Engineer: The target is an AraC family transcriptional regulator from Bacillales: MPKVYPQGLPMIRNRHAGYVMDADLALINAMARLVDCLSSPGDDHLIAPLITDEIFIRLLRSPIGVYVAETVFAESNVQRVVKAIDWLQNNFSQPFKIADLAEMVHLSESSFREHFKSVTAMSPLQYRNVLRLQEARRLMLSNQMDATTACRIVGYASDSQFSREYSRFFGSPPNRDITRWRQKDGI

The starting minibinder is: MDVEKLIPNPEELKRILNDAFKDFAVKYFGPDDDKIPEMDLTPYAVVDEDGDSRVRVRVEVVRPN

The predicted pose of the binder on its target:
Amino acid sequence: MPKVYPQGLPMIRNRHAGYVMDADLALINAMARLVDCLSSPGDDHLIAPLITDEIFIRLLRSPIGVYVAETVFAESNVQRVVKAIDWLQNNFSQPFKIADLAEMVHLSESSFREHFKSVTAMSPLQYRNVLRLQEARRLMLSNQMDATTACRIVGYASDSQFSREYSRFFGSPPNRDITRWRQKDGI
Amino acid sequence: MDVEKLIPNPEELKRILNDAFKDFAVKYFGPDDDKIPEMDLTPYAVVDEDGDSRVRVRVEVVRPN
């Protein structure tokens, strides 16, 4: 990081998987030299790594390089957050400690909270609540479960709190959402 | 322009750079993160608005499971 970006990476929250750059003559030459190197016996294990380093350095110093570097490091932190999300998806109805989840993905609690919010735009607890609301909706609409039963299954203790948070998140109260779905689906 | 006239065997180049990227990232960014995603570099030719041929590189980041 310091050798390529002495000031540190810019704070970019972009997770784009693909970028395009114009290849200048130096980059084209390096790519051609790499292919030629692999065709020459004896050069491939000593010289080729130097040429691949050149190619990657030229890429990272290019106009797209900061986005590529952020995606690479955000991918690693995003992958640790994705592992935490996967755990939450299987455990959202249970209580948990943030410190234990952070430890599971090999981050300090402060780094975990920072990266989790960077990736998801919400805290881990807020994310759990979203998972609860989404599952409750699935139970009500796909399994024809009543709102009170779905509320309890996903871990809400209060029907009124469930209804308020459901309405805030989905834009309609649970009972109206059920009525609209059953009218549209003809079940 | 055919990119193979300037950069022979672009599929072999893509494979080699993908294999090498993790070692590069550790060397220059340090060992603090060993879950570095794969990177594919694909050179291709385009014709610009003036009719001139250019080479572009598409960079794709591929996450491991």

Analyst: All structures and outcomes here are computed predictions, untested by experiment.

Engineer: The first design changes binder N to S at position 9, A to D at 20 and D to S at 33. N9 grazes target V35, A20 meets target T52, and D33 has no stable partner. Gain, loss, or wash?

Analyst: A large predicted loss against the start, our reference. No reliable pose emerges. Burying charge at 20 may be costly, though that mutation isn't isolated.

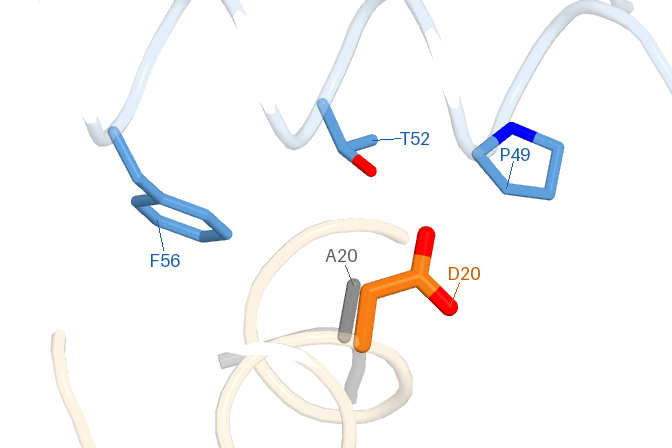
Binder A to D at 20, overlaid on the reference pose near target P49, T52 and F56 (old side chain gray, new orange, target blue). Each close-up shows one of several predicted models, with close polar atoms joined by dashes; the discussion ignores those that don't recur across predictions.

Engineer: Next, N to L at 9, F to M at 24 and R to L at 56. F24 contacts target D53, F56, I57 and L60; R56 salt-bridges target D22. Can this out-bind the reference?

Analyst: No, it is predicted to fall far short, with no dependable pose. Losing both an aromatic anchor and a charge pair could explain it.

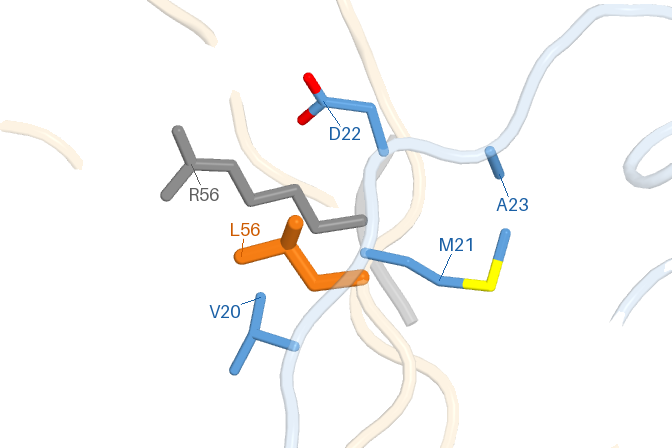
R to L at 56, overlaid on the reference pose near target V20 through A23.

Engineer: Take Y to H at 28, L to A at 41, Y to K at 44 and E to Y at 60. All the originals touch the target only lightly. How does affinity change?

Analyst: It is predicted to drop. Binder Y60 meets target G18, but the other three hold no stable contact, and binder L13 and L17 lose target L34. Peripheral residues may support the central packing.

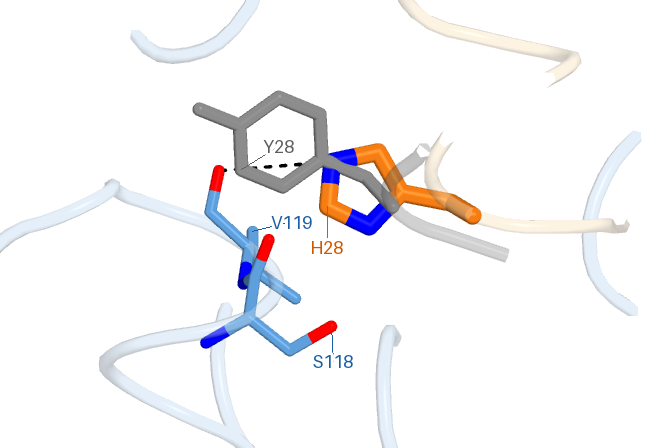
Y to H at 28, with target S118 and V119.

Engineer: Now L to T at 17, V to Q at 57, V to L at 61 and R to K at 63. L17 contacts target L34, T52, I55 and F56. V57 and V61 pair with the target's strand and touch its M31 and T71, respectively; R63 grazes its R15. Is complex formation favoured?

Analyst: Disfavoured, in the prediction. Strand pairing survives and L61 and K63 add contacts, but T17 only skims its patch and Q57 leaves target M31. Polar side chains probably suit these greasy sites poorly.

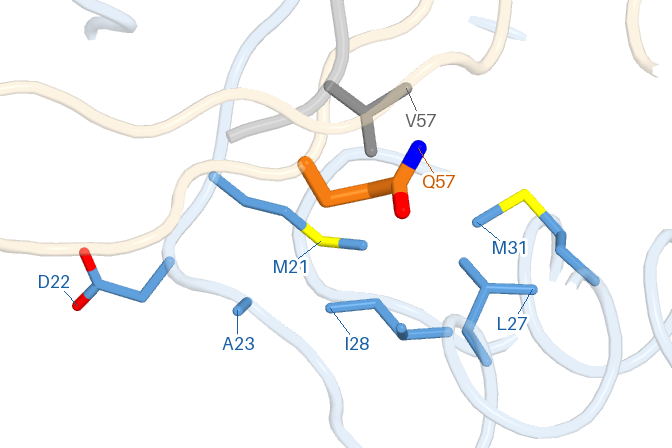
V to Q at 57, with target M21, L27, I28 and M31.

Engineer: Does P to D at 8, I to P at 16, L to I at 17 and F to Y at 29 damage the interface? P8 grazes target V35, I16 meets target L38, and F29 meets target L60 and F73.

Analyst: Yes, predicted binding suffers. I17 loses target T52, and Y29 loses target L60 while hydrogen-bonding to the target's F73 backbone. Proline may also distort the binder's helix.

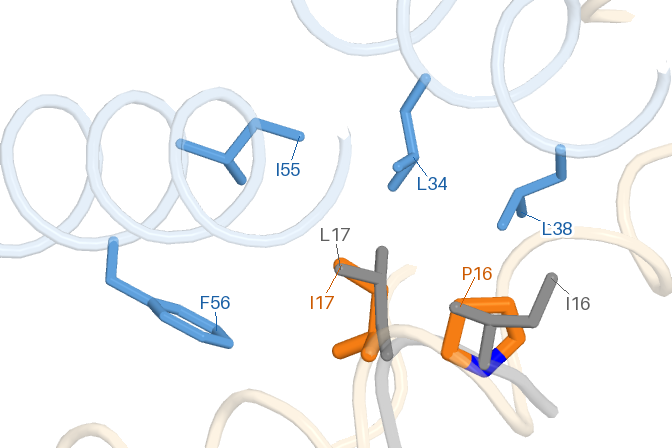
I to P at 16 and L to I at 17, with target L34, L38, I55 and F56.

Engineer: L to F at 41 alone, where leucine brushes target M31, I55, F56 and L59: keep, cut, or indifferent?

Analyst: Indifferent; predicted binding is about flat, so the reference stays. The ring settles against target M31, I55 and L59, but binder V57 loses M31, perhaps an even trade.

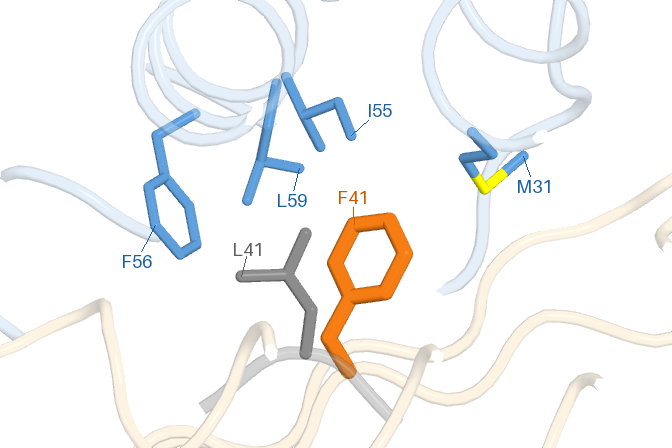
L to F at 41, with target M31, I55, F56 and L59.

Engineer: Consider L to I at 17, F to V at 24, K to E at 27 and K to I at 35. L17 and F24 flank target F56, K27 salt-bridges target D53, and K35 is free. Gain, loss, or wash?

Analyst: A large predicted loss, without a credible pose. Plausibly, valine underfills the site and glutamate repels target D53.

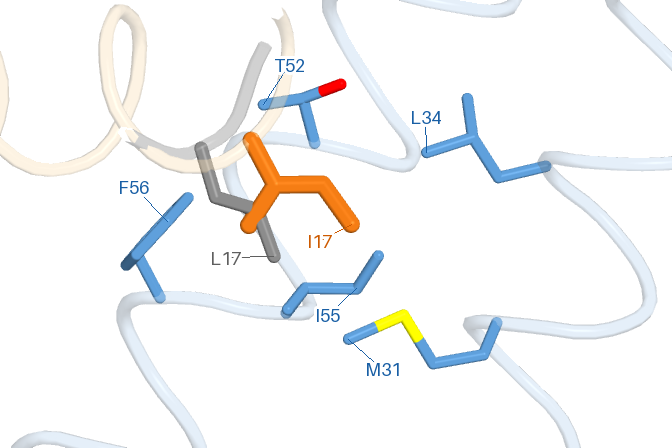
L to I at 17, with target L34, T52, I55 and F56.

Engineer: Can P to E at 8, F to Y at 29, I to V at 36 and L to Y at 41 beat the reference? P8 and L41 make glancing contacts, I36 none, and F29 rests on target L60 and F73.

Analyst: No, it roughly ties in the prediction. The pose shifts, with Y29 on target V72 and F73 and Y41 on target M31. New contacts from the binder's first helix may offset those its L13 and L17 lose.

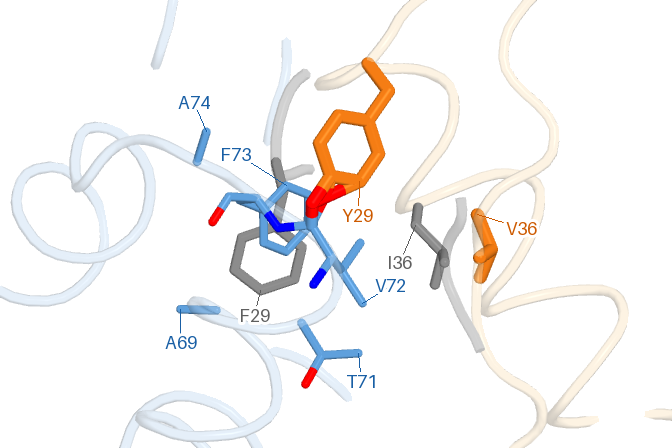
F to Y at 29 and I to V at 36, with target T71, V72 and F73.

Engineer: What happens to affinity with P to R at 8, F to L at 29, K to R at 35 and R to Q at 54? Besides F29's packing, the notable contact is R54's salt bridge to target D22.

Analyst: Predicted affinity falls. The pose moves, and R35 hydrogen-bonds to the target's A74 backbone, but the salt bridge disappears and L29 misses target L60. Either loss might contribute.

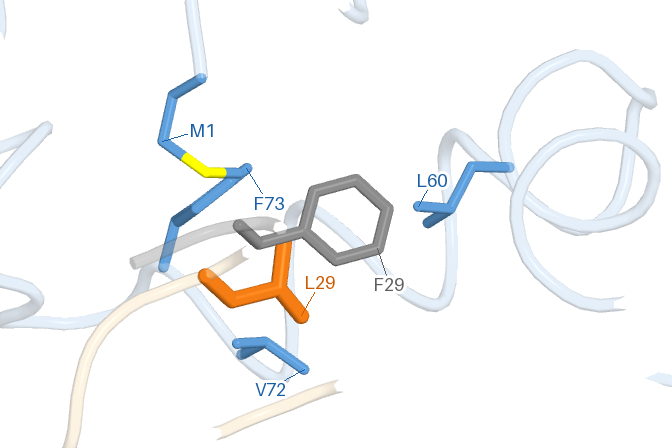
F to L at 29, with target L60, V72 and F73.

Engineer: Is complex formation favoured by V to I at 61? Valine pairs with the target's A17 backbone and touches its T71.

Analyst: Favoured, by prediction, and this becomes the reference. Isoleucine keeps both and reaches target Y19, V68 and V72. Its extra carbon probably fills hydrophobic space, while its branching still suits a strand.

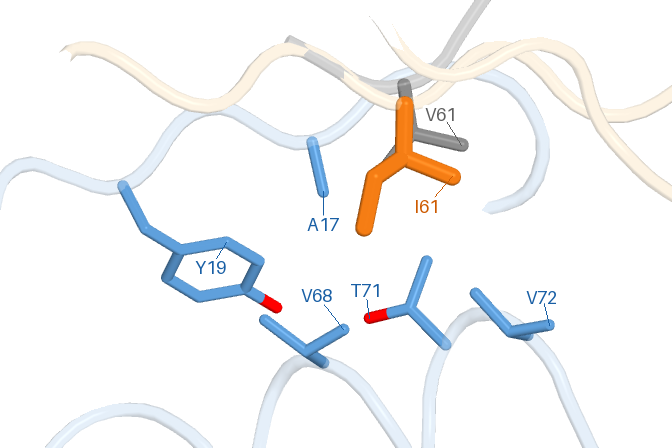
V to I at 61, with target A17, Y19, V68, T71 and V72.

Engineer: On this reference, L41 rests against target L59. Does L to F at 41 damage the interface?

Analyst: Yes, modelled binding weakens. The ring adds target M31 and I55, but binder V57 loses M31 and binder I7 loses target I28. Bulk may displace neighbours, though the contacts don't clearly explain why it tied earlier.

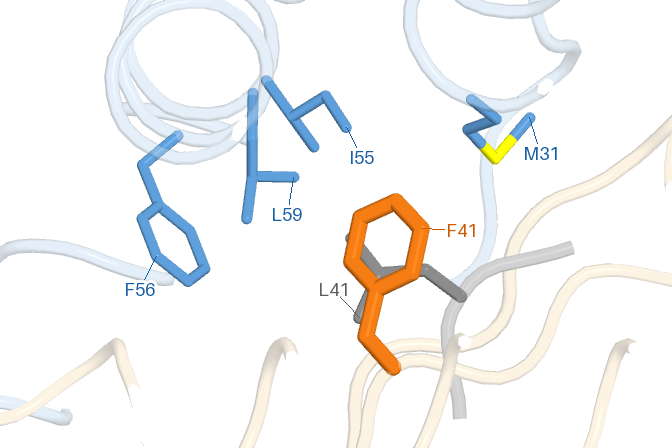
L to F at 41, beside target M31, I55, F56 and L59.

Engineer: Your call on L to H at 17, A to L at 20 and R to N at 56? L17 and A20 lie against target T52 and F56, and R56 pairs with target D22.

Analyst: Cut; predicted binding worsens sharply. L20 reaches target A48 and P49, but H17 merely grazes target L34 and N56 has no salt bridge. Those losses probably outweigh the gain.

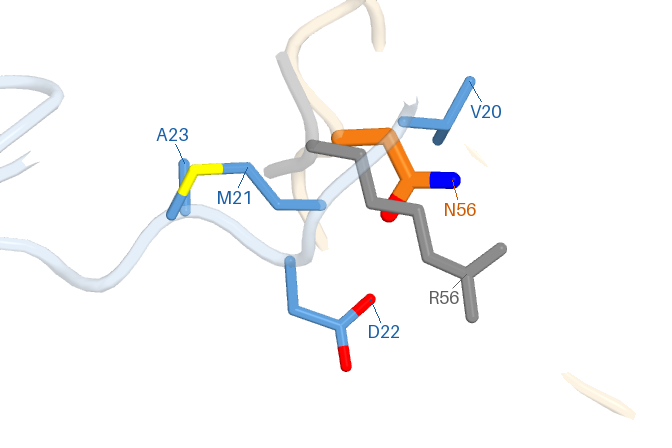
R to N at 56, with target V20 through A23.

Engineer: Try E to D at 60, V to I at 62 and R to L at 63. E60 grazes target H16 and V62 leans on it; R63 bonds to the target's R15 and T71 backbones. Gain, loss, or wash?

Analyst: A predicted gain, and all three carry forward. D60 hydrogen-bonds to target H16, I62 loosens, and L63 keeps the R15 pairing, joined by binder P64. The strand's end may be better secured, but no mutation earns individual credit.

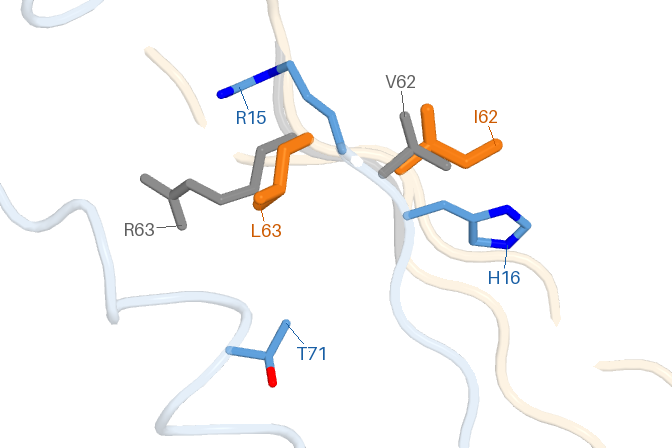
V to I at 62 and R to L at 63, with target R15, H16 and T71.

Engineer: V55 pairs with target A23 and nestles against A23 and I28. Can V to Y at 55 out-bind the reference?

Analyst: No, it falls short in the prediction. The backbone bond persists, but packing on target A23 goes, and binder V59 loses packing too. The ring may be too bulky here.

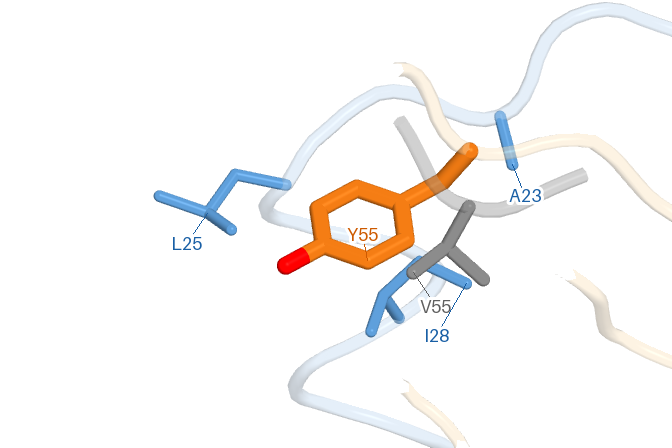
V to Y at 55, with target A23, L25 and I28.

Engineer: How does affinity respond to L to V at 6, L to I at 13, I to A at 16 and P to M at 31? L6 grazes target I28 and A32, L13 and I16 cover the target's M31 to L38 stretch, and P31 is free.

Analyst: Predicted affinity rises, making this the reference. Binder M31 reaches target V72 and F73, V6 meets target M31 and A32, and binder D2 hydrogen-bonds to target N29. Smaller side chains may let the helices reseat, though the effects can't be separated.

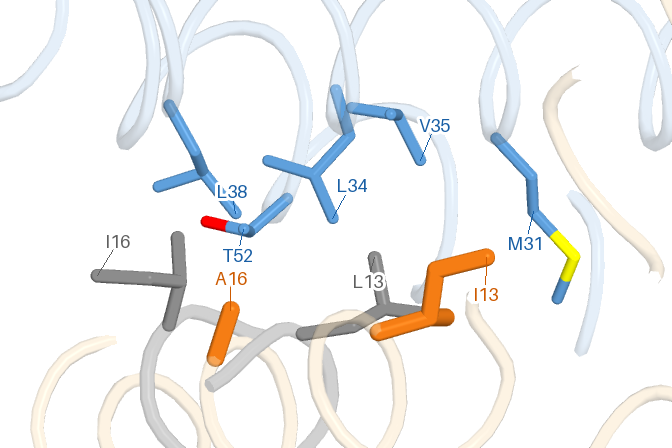
L to I at 13 and I to A at 16, with target M31, L34, V35 and L38.

Engineer: E12 lies against target L38. Is complex formation favoured by E to A at 12?

Analyst: It is predicted to be about unaffected, so E12 stays. Alanine hardly reaches target L38, suggesting that contact contributes little.

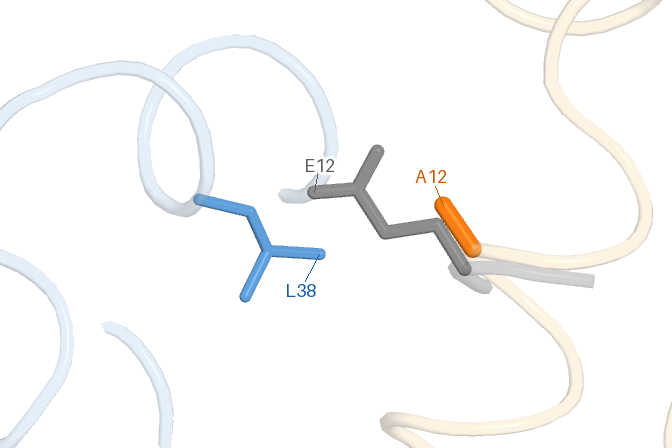
E to A at 12, with target L38.

Engineer: Do F to L at 21, D to A at 32 and R to F at 56 hurt? F21 contacts target F56 and V72; D32 and R56 salt-bridge target R80 and D22, respectively.

Analyst: Yes, predicted binding suffers badly. Both bridges vanish and L21 loses target V72. The new ring still touches target V20 and D22, but packing probably cannot replace charge there.

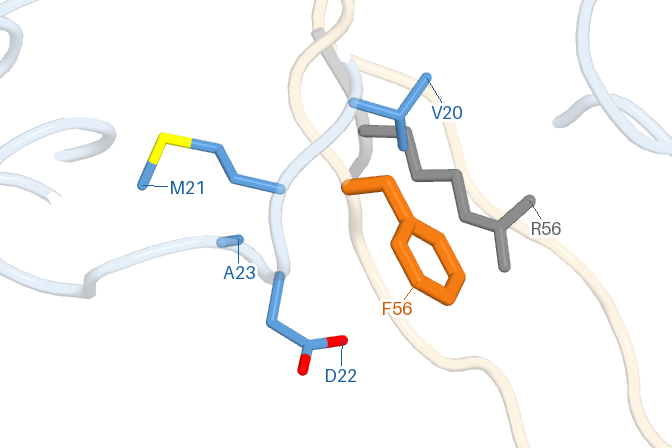
R to F at 56, with target V20 through A23.

Engineer: Keep or cut I to G at 13, F to Y at 24, M to L at 39 and V to A at 59? I13 contacts target M31 and V35, F24 the patch around target L60, M39 target F56 and L59, and V59 target L59.

Analyst: Cut; predicted binding is far worse. G13 and A59 lose packing, Y24 loses target I57 and L60, and L39 loses target F56. The hydrophobic interface is probably left underfilled.

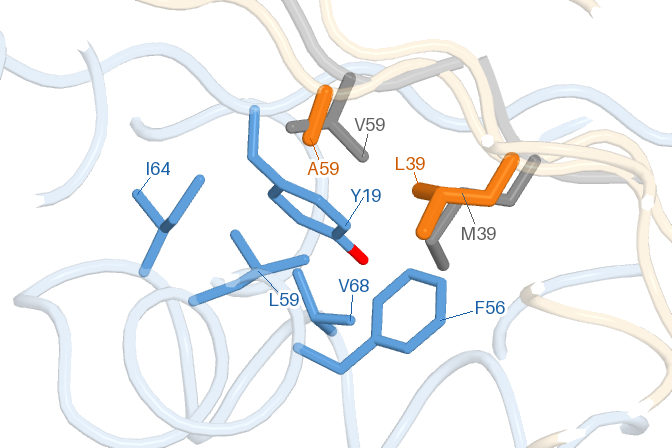
M to L at 39 and V to A at 59, with target Y19, F56 and L59.

Engineer: Which design is best overall, and what does this target want?

Analyst: The best, predicted to bind far better than the start, carries V6, I13, A16, M31, D60, I61, I62 and L63: MDVEKVIPNPEEIKRALNDAFKDFAVKYFGMDDDKIPEMDLTPYAVVDEDGDSRVRVRVDIILPN

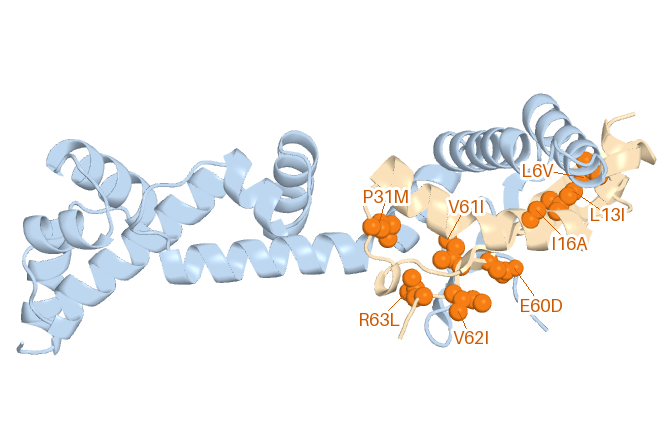
The final complex, target pale blue and binder pale orange, with changed side chains as orange spheres.

Analyst: The predictions favor a binder strand pairing with target R15 to A23, with compact hydrophobic residues at 55, 57 and 59, isoleucine at 61, and arginine at 56 facing target D22. They favor binder L17, F21, F24 and M39 around target F56, a small residue at 20, hydrophobic cover for target V72 and F73, and binder K27 and D32 opposite target D53 and R80.

They disfavor extra bulk at 55, and at 41 it brings no gain. Also avoid polar or undersized residues in the hydrophobic patches and broken salt bridges, although that advice rests on combined mutations.